Designing a minibinder against a SCAI-like protein

The target is Protein SCAI-like isoform X2 from Pentapetalae, a group of flowering plants; the sequence used here may be just one domain of it.

Target sequence: MDFTLVLHGAERGEKAALLLSPLRPTFKGPSSADITQNGSQFTLFLTAPLLAFCQMVGFSLSDSDMEVLNSAESILSTAFSKWEVILCKSPSLDLVWAQVLSDPFLRRLIVRFIFCRAVLSAIWPLEGSDQYLPLCLPQLPNSLSPKSDVVQSCVSQLADHLKVSNYFHFEDS

Starting binder, 64 residues: QFFLFNEKGVAVYYFFDKKLNVSVVIIDIDLDKVSKKEAKEKLEKAFKEIEKISDKVKLTIKNL

Predicted starting complex, target first:
Amino acid sequence: MDFTLVLHGAERGEKAALLLSPLRPTFKGPSSADITQNGSQFTLFLTAPLLAFCQMVGFSLSDSDMEVLNSAESILSTAFSKWEVILCKSPSLDLVWAQVLSDPFLRRLIVRFIFCRAVLSAIWPLEGSDQYLPLCLPQLPNSLSPKSDVVQSCVSQLADHLKVSNYFHFEDS
Amino acid sequence: QFFLFNEKGVAVYYFFDKKLNVSVVIIDIDLDKVSKKEAKEKLEKAFKEIEKISDKVKLTIKNL
């Protein structure tokens, strides 16, 4: 199933962006954790990225030390701040994304989307093609692709910190 | 402005900021809960609702 955003009205070219979940059956991770009845893994990544990551790999947040949780949140916040800067400075950034980034709420959604795509890419390299990853239109800059060093380092660092690196496959540069 | 369509297996979030003149659509489909046909029908219903609140954004499902 392929989606095309079509702008209509007297003013063609209305700025619009699309974020689309994976179009495959829910990934059942090594922990066999299922999605919640009220949401998917994709929506959870956009609202609570650390919780979504932990549910995917079966890491228990409720049993963890607060210091471990604070460090994990710091890893994410540091990476997200870095990605926001990279996006703002990218010469290839589509104008619609420049508009999205000016709003703090929408900006947060975009970096969480980048994280979601990176996590799913690192878990699914053997089962999936990139066509089943979350999709965005227009495309984001390649500097923040799920296989880029700056994005993969976030997932790798978080996985190392939570001792779940064995669930992931990262490409060599 | 914010709009949410949420039926089993399909959620669509629509954000529009008039000052920014930008629309963001988030589509979440769970193919464990709905067939592709059901998802398409629900998406078309959601898109009709979005068209009632925005005359500048229309979404079309491209078939394979």
């Amino acid at each position: 199933m392929d989606f095309t955003l079509v702008l209509h009205g007297a003013e063609r070219g209305e700025k619009a962006a699309l974020l689309l979940s994976p179009l495959r059956p829910t990934f059942k991770g090594p922990s066999s954790a299922d999605i919640t009845q009220n949401g998917s893994q994709f929506t959870l990544f956009l609202t609570a990225p650390l919780l979504a990551f932990c549910q995917m790999v079966g890491f228990s947040l409720s049993d963890s030390d607060m210091e471990v949780l604070n460090s994990a949140e710091s890893i994410l916040s540091t990476a997200f701040s870095k990605w926001e800067v990279i996006l703002c400075k990218s010469p290839s950034l589509d104008l619609v994304w420049a508009q999205v980034l000016s709003d703090p709420f929408l900006r947060r959604l975009i970096v969480r989307f980048i994280f979601c795509r990176a996590v799913l890419s690192a878990i699914w390299p053997l089962e999936g093609s990139d066509q089943y990853l979350p999709l965005c239109l227009p495309q984001l800059p390649n500097s923040l692709s799920p296989k880029s060093d700056v994005v993969q380092s976030c997932v790798s660092q978080l996985a190392d910190h939570l001792k779940v690196s064995n669930y992931f496959h990262f490409e060599d540069s | 402005q914010f709009f949410l369509f949420n039926e089993k297996g399909v959620a669509v979030y629509y954000f529009f900021d008039k000052k920014l003149n930008v629309s963001v659509v988030i589509i979440d489909i769970d193919l464990d809960k709905v067939s592709k046909k059901e998802a398409k029908e629900k998406l078309e219903k959601a898109f009709k609702e979005i068209e009632k609140i925005s005359d500048k954004v229309k979404l079309t499902i491209k078939n394979l």

The site includes two exposed target strands, around F3 to H8 and K15 to L20, with neighbouring loops and helices bearing F42, T43, L46, F105 and L106. The starting binder pairs its third strand with the second of these strands and lays its fourth beside the first. Every structure and outcome here is computed, with no affinity measured. Each step changes the binder and is compared with the working design, the best so far.

Step 1. Is the I26→Q + I27→M + V57→Y + T60→S variant a poorer binder than the working design? Prediction: yes, far poorer. In the binder's third strand, I26 rests on target L19 and L46, while I27 touches target L18 and L20 and hydrogen-bonds to the target backbone. Binder V57 and T60 only graze the target. The variant cannot be placed reliably, so its contacts are unknown. Losing two branched, strand-favouring side chains from a greasy surface is a plausible cause.

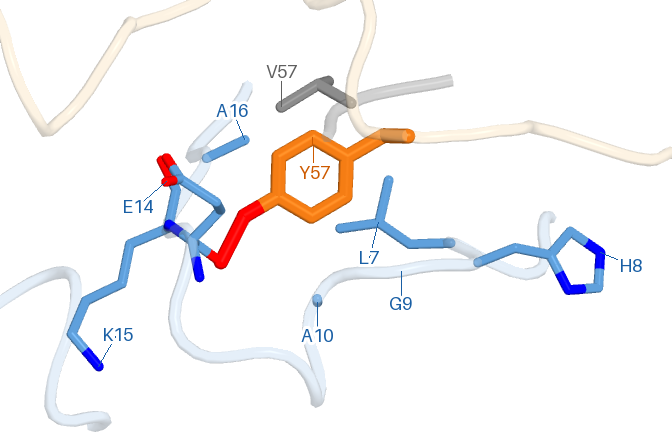
V57→Y near target L7, E14 and A16, with the old side chain gray, the new one orange and target residues blue. Each close-up shows one of several predicted models, with close polar atoms joined by dashes; the description keeps to bonds found in a majority of the models.

Step 2. What happens to binding with L64→N? Prediction: it stays roughly unchanged. The binder's last residue goes from leaning on target M1 to hydrogen-bonding with target M1, D2 and T4. Binder K36 gains a salt bridge to target D2, but binder I29 leaves target F3. Gains and losses may cancel, and the change is not kept.

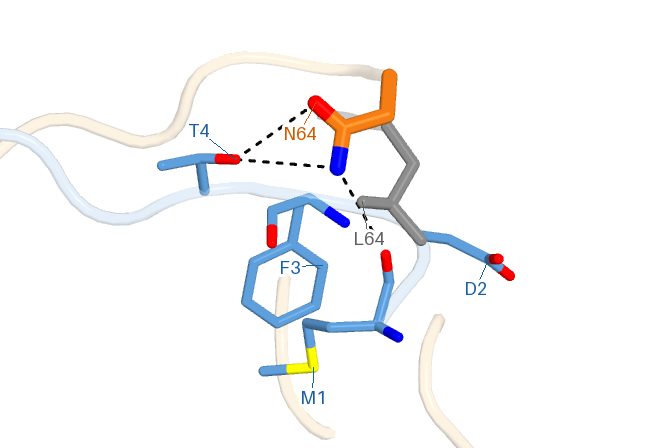
L64→N beside target M1, D2, F3 and T4.

Step 3. Verdict on V25→A + I27→Y + D28→N + L43→I? Prediction: strongly detrimental. No dependable pose emerges. Binder V25 and I27 ordinarily pair with the target strand and cover its L18, binder D28 hydrogen-bonds to target S40 and T43, and binder L43 meets target F3 from the helix. Alanine offers less surface, tyrosine needs more room and asparagine lacks the charge; any of these could contribute.

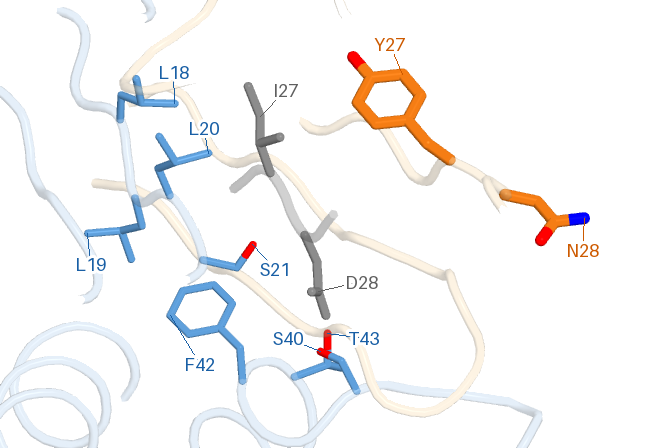
I27→Y + D28→N, overlaid on the earlier pose, with target L18, L20, S40 and T43.

Step 4. Does K33→R reduce the binder's affinity? Prediction: no, affinity seems steady. This loop lysine only brushes target T36 and Q37, and arginine finds no lasting partner. Swapping positive side chains at the fringe appears to matter little, and K33 stays.

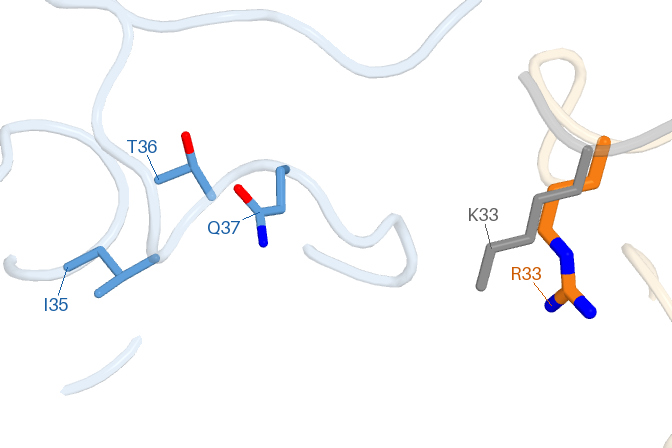
K33→R near target I35, T36 and Q37.

Step 5. Should F16→Y + I26→L + I27→N + K56→H be a priority to make? Prediction: no, binding falls sharply. The model finds no convincing placement. Binder F16 and K56 have little or no target contact to lose, and leucine keeps position 26 hydrophobic. Suspicion falls on the polar asparagine replacing I27 against target L18 and L20, though it is not tested alone.

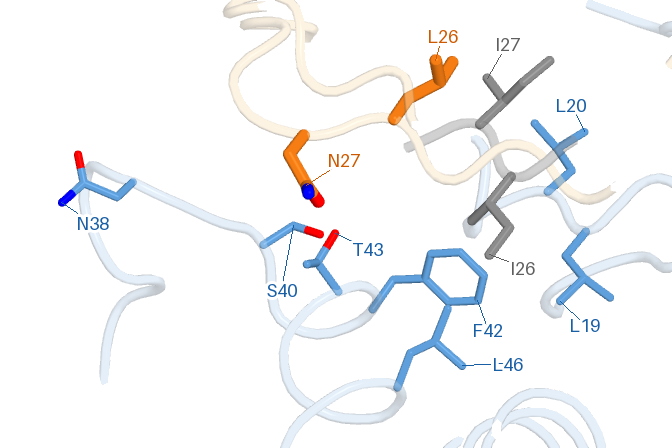
I26→L + I27→N, overlaid on the earlier pose, with target L19, L20 and L46.

Step 6. Is the K36→M variant a poorer binder? Prediction: no, an equivalent one. Lysine on the binder's helix scarcely reaches target M1, whereas methionine settles against target M1 and F3. The added nonpolar contact brings no clear benefit, so the working design stands.

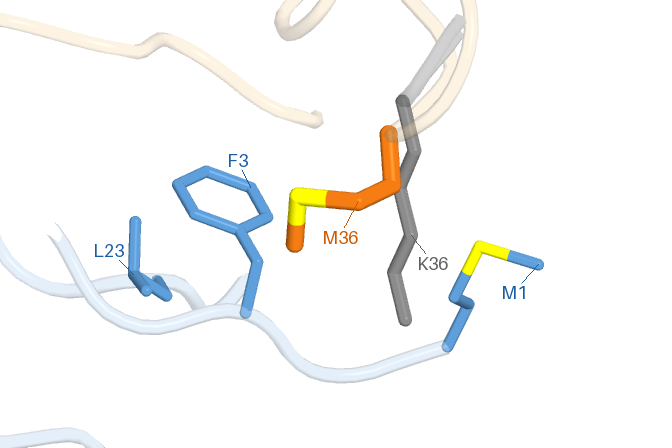
K36→M with target M1, F3 and L23.

Step 7. What happens with V25→P + D28→F + D32→N + L59→V? Prediction: binding gets much weaker. The binder shifts. Proline has no backbone NH to donate, and position 25 loses its hydrogen bonding to target L19. Binder F28 lies against target F42, T43 and L46 but gives up aspartate's hydrogen bonds. Binder N32 turns from target T26 to S40, while V59 still touches target L5. Binder S23 also unpairs from target K15, suggesting that new hydrophobic contacts cannot compensate for a frayed strand pairing.

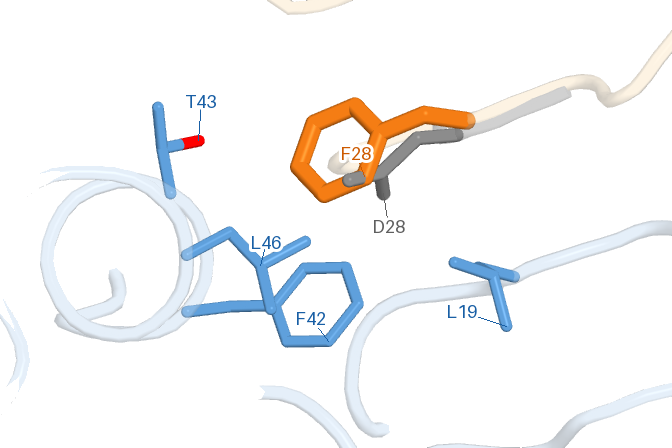
D28→F with target F42, T43 and L46, the old binder overlaid on the new pose.

Step 8. Verdict on K62→N? Prediction: neutral. In the fourth strand, lysine skims target D2, F3 and T4; asparagine sits against T4 and pairs with its backbone. Binder I29 meanwhile loses target F3, perhaps offsetting the gain. K62 is retained.

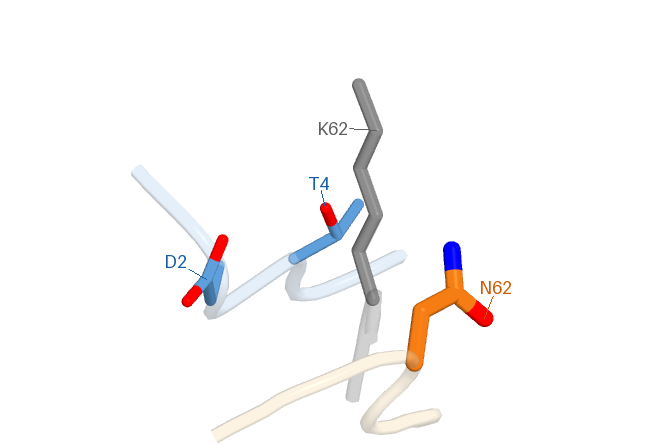
K62→N beside target D2 and T4.

Step 9. Does K36→S reduce affinity? Prediction: no, affinity seems to increase. Where lysine hardly touches target M1, serine hydrogen-bonds to target D2. Binder K40 now forms a salt bridge with that aspartate and rests on target F3, and binder L31 reaches target M1. Since methionine here was neutral, a small polar side chain may be what lets the target's N-terminus settle against the helix. This becomes the working design.

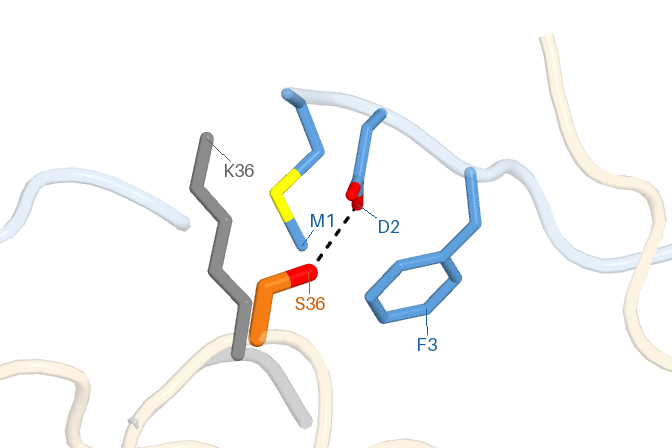
K36→S with target M1, D2 and F3.

Step 10. Should Y13→Q + L20→H + I26→M + D30→N be a priority? Prediction: there is no particular reason, as binding is about the same. Binder position 13 loosens its contact with target T43, while binder H20 and N30 pick up target S102 and P25. Binder M26 keeps target L46 and trades L19 for T43. Position 26 thus seems to tolerate another hydrophobic shape. None of these changes is kept.

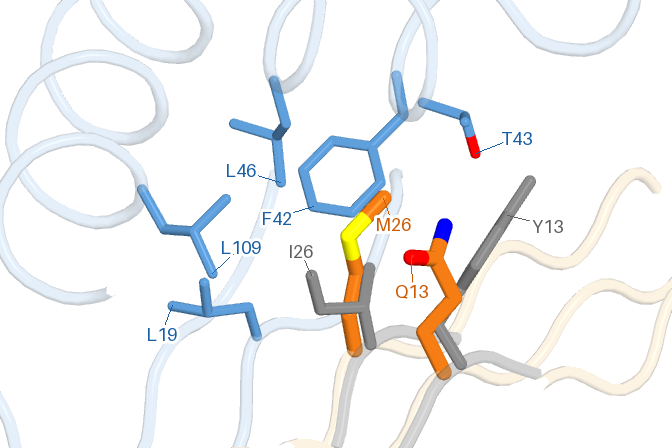
Y13→Q + I26→M with target L19, T43 and L46.

Step 11. Is the N21→I + D28→Y + K40→T + T60→V variant a poorer binder? Prediction: yes, by a wide margin. Its position on the target is uncertain. Binder N21 is peripheral, but the other changes remove polar groups in use: D28 bonds to target T43, K40 to target D2, and T60's hydroxyl lies by target H8. Their separate costs cannot be told apart.

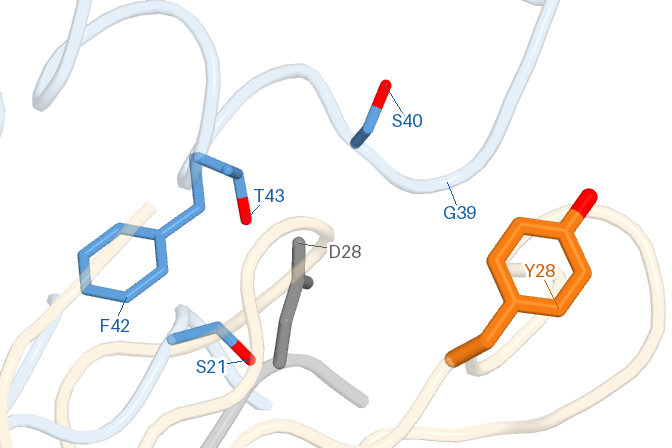
D28→Y, overlaid on the earlier pose, with target S21, S40, F42 and T43.

Step 12. What happens with D30→E + K40→H + N63→Y + L64→S? Prediction: binding gets weaker. Binder E30 reaches target S40 and binder Y63 covers target M1 and F3. However, H40 loses lysine's contacts with target D2 and F3, and S64 keeps only its backbone pairing with D2. Binder S36 also releases D2. A looser hold on the target's N-terminus probably outweighs the additions.

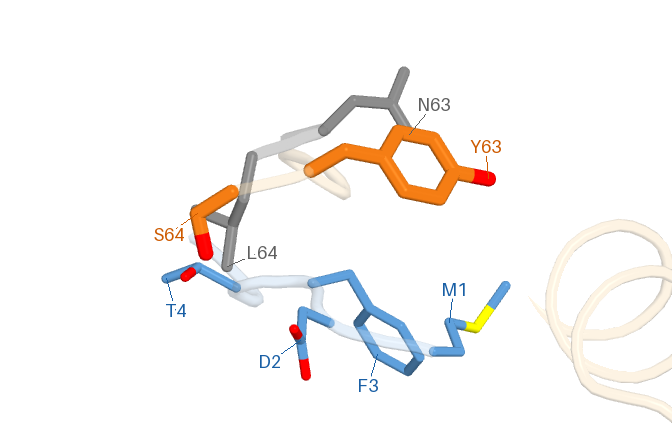
N63→Y + L64→S beside target M1, D2, F3 and T4.

Step 13. Verdict on S23→V + V25→R + K33→T + K58→H? Prediction: highly detrimental. No trustworthy complex is obtained. In the working design, binder S23 and V25 pair with target K15, A17 and L19, binder K58 pairs with target H8, and K33 has no stable partner. A long, charged arginine next to target L18 looks the poorest fit, though the other changes may share the blame.

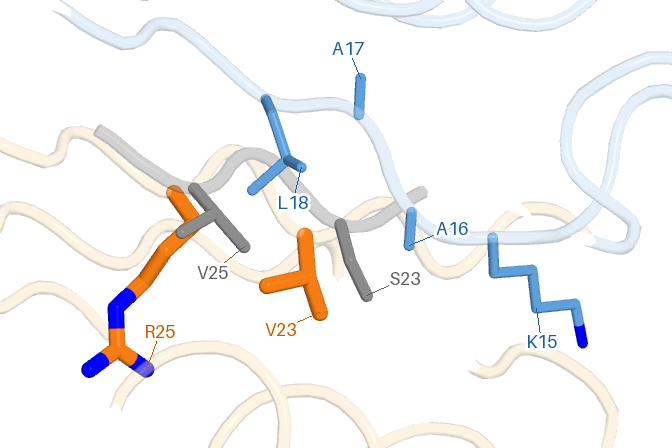
S23→V + V25→R with target K15, A16, A17 and L18.

Step 14. Does Y13→F + N21→D + I26→V + L31→W reduce affinity? Prediction: no, it seems to rise. Like leucine, binder W31 lies on the target loop at L23, R24 and P25, but it exchanges target M1 for F3 and hydrogen-bonds to the backbone of target P22. A broad ring with an NH donor suits such a spot. Binder V26 keeps target L19 but loses L46, while binder F13 and D21 only graze target T43 and K15. Tryptophan is the likeliest contributor, though no variant isolates it. All four changes enter the working design.

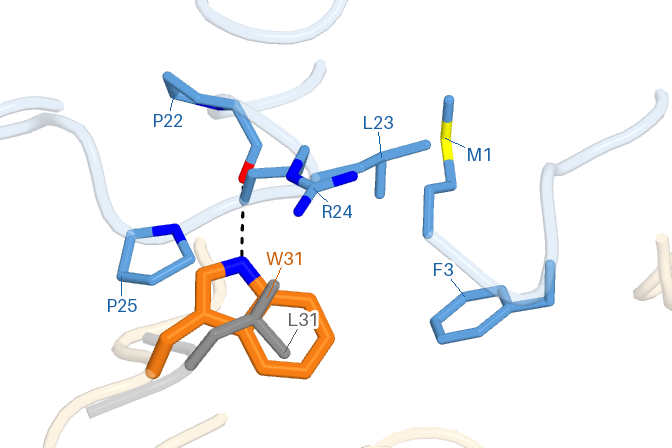
L31→W with target F3, P22, L23, R24 and P25.

Step 15. Should A11→K be a priority? Prediction: not especially, since binding is essentially unchanged. Alanine in the binder's second strand makes no lasting target contact, and lysine merely brushes target T43. A11 remains.

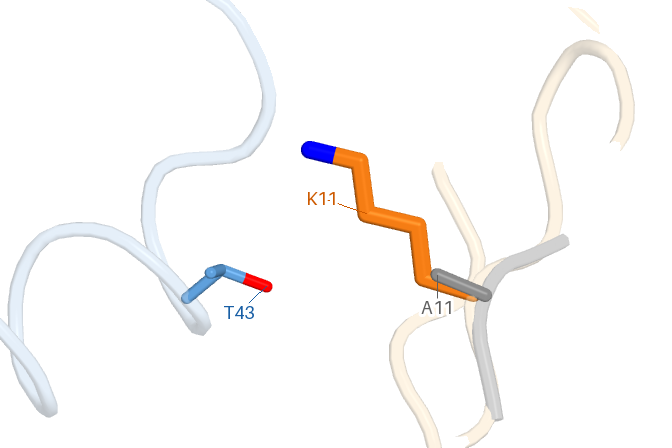
A11→K near target T43.

Step 16. Is the D21→Y + I27→V + K33→R + K40→F variant a poorer binder? Prediction: yes, much poorer. It has no reliable pose. Binder D21 and K33 sit at the margins, and K33→R was neutral earlier. Valine shortens the side chain facing target L18 and L20, and phenylalanine cannot keep binder K40's salt bridge to target D2; either or both may be responsible.

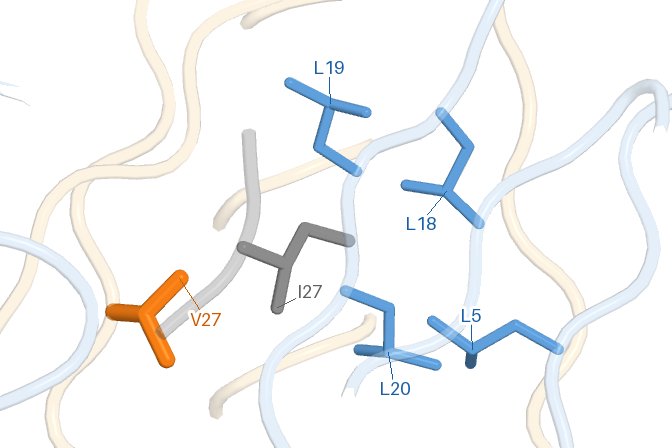
I27→V, overlaid on the earlier pose, with target L5, L18, L19 and L20.

The best design overall comes from step 14 and carries Y13→F + N21→D + I26→V + L31→W + K36→S. It has a confidently modelled interface and is predicted to bind better than the start.

Final binder: QFFLFNEKGVAVFYFFDKKLDVSVVVIDIDWDKVSSKEAKEKLEKAFKEIEKISDKVKLTIKNL

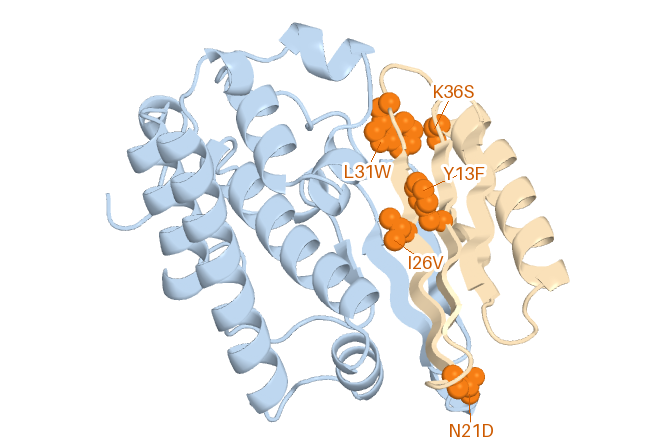
The final complex, with the target pale blue, the binder pale orange and side chains that differ from the start as orange spheres.

What does this target want from a binder? The predictions favor backbone pairing along both target strands, through binder positions 23, 25 and 27 on one and 58, 60, 62 and 64 on the other. They favor V25 and I27 against target L18 and L20, a hydrophobic residue at 26 near target L19, and D28 for hydrogen bonds to target S40 and T43. Every variant altering 25, 27 or 28 fares far worse in the predictions, although always alongside other changes.

Around that core, the preferred model places binder F15 on target F105, L106 and L109, binder W31 between target F3 and the P22 to P25 loop, and a small polar S36 with a positive K40 at target D2. The predictions argue against proline or charge at 25, aromatics at 28 and removing K40. Single changes at 11, 33, 62 and 64 bring no predicted gain, even where they add contacts.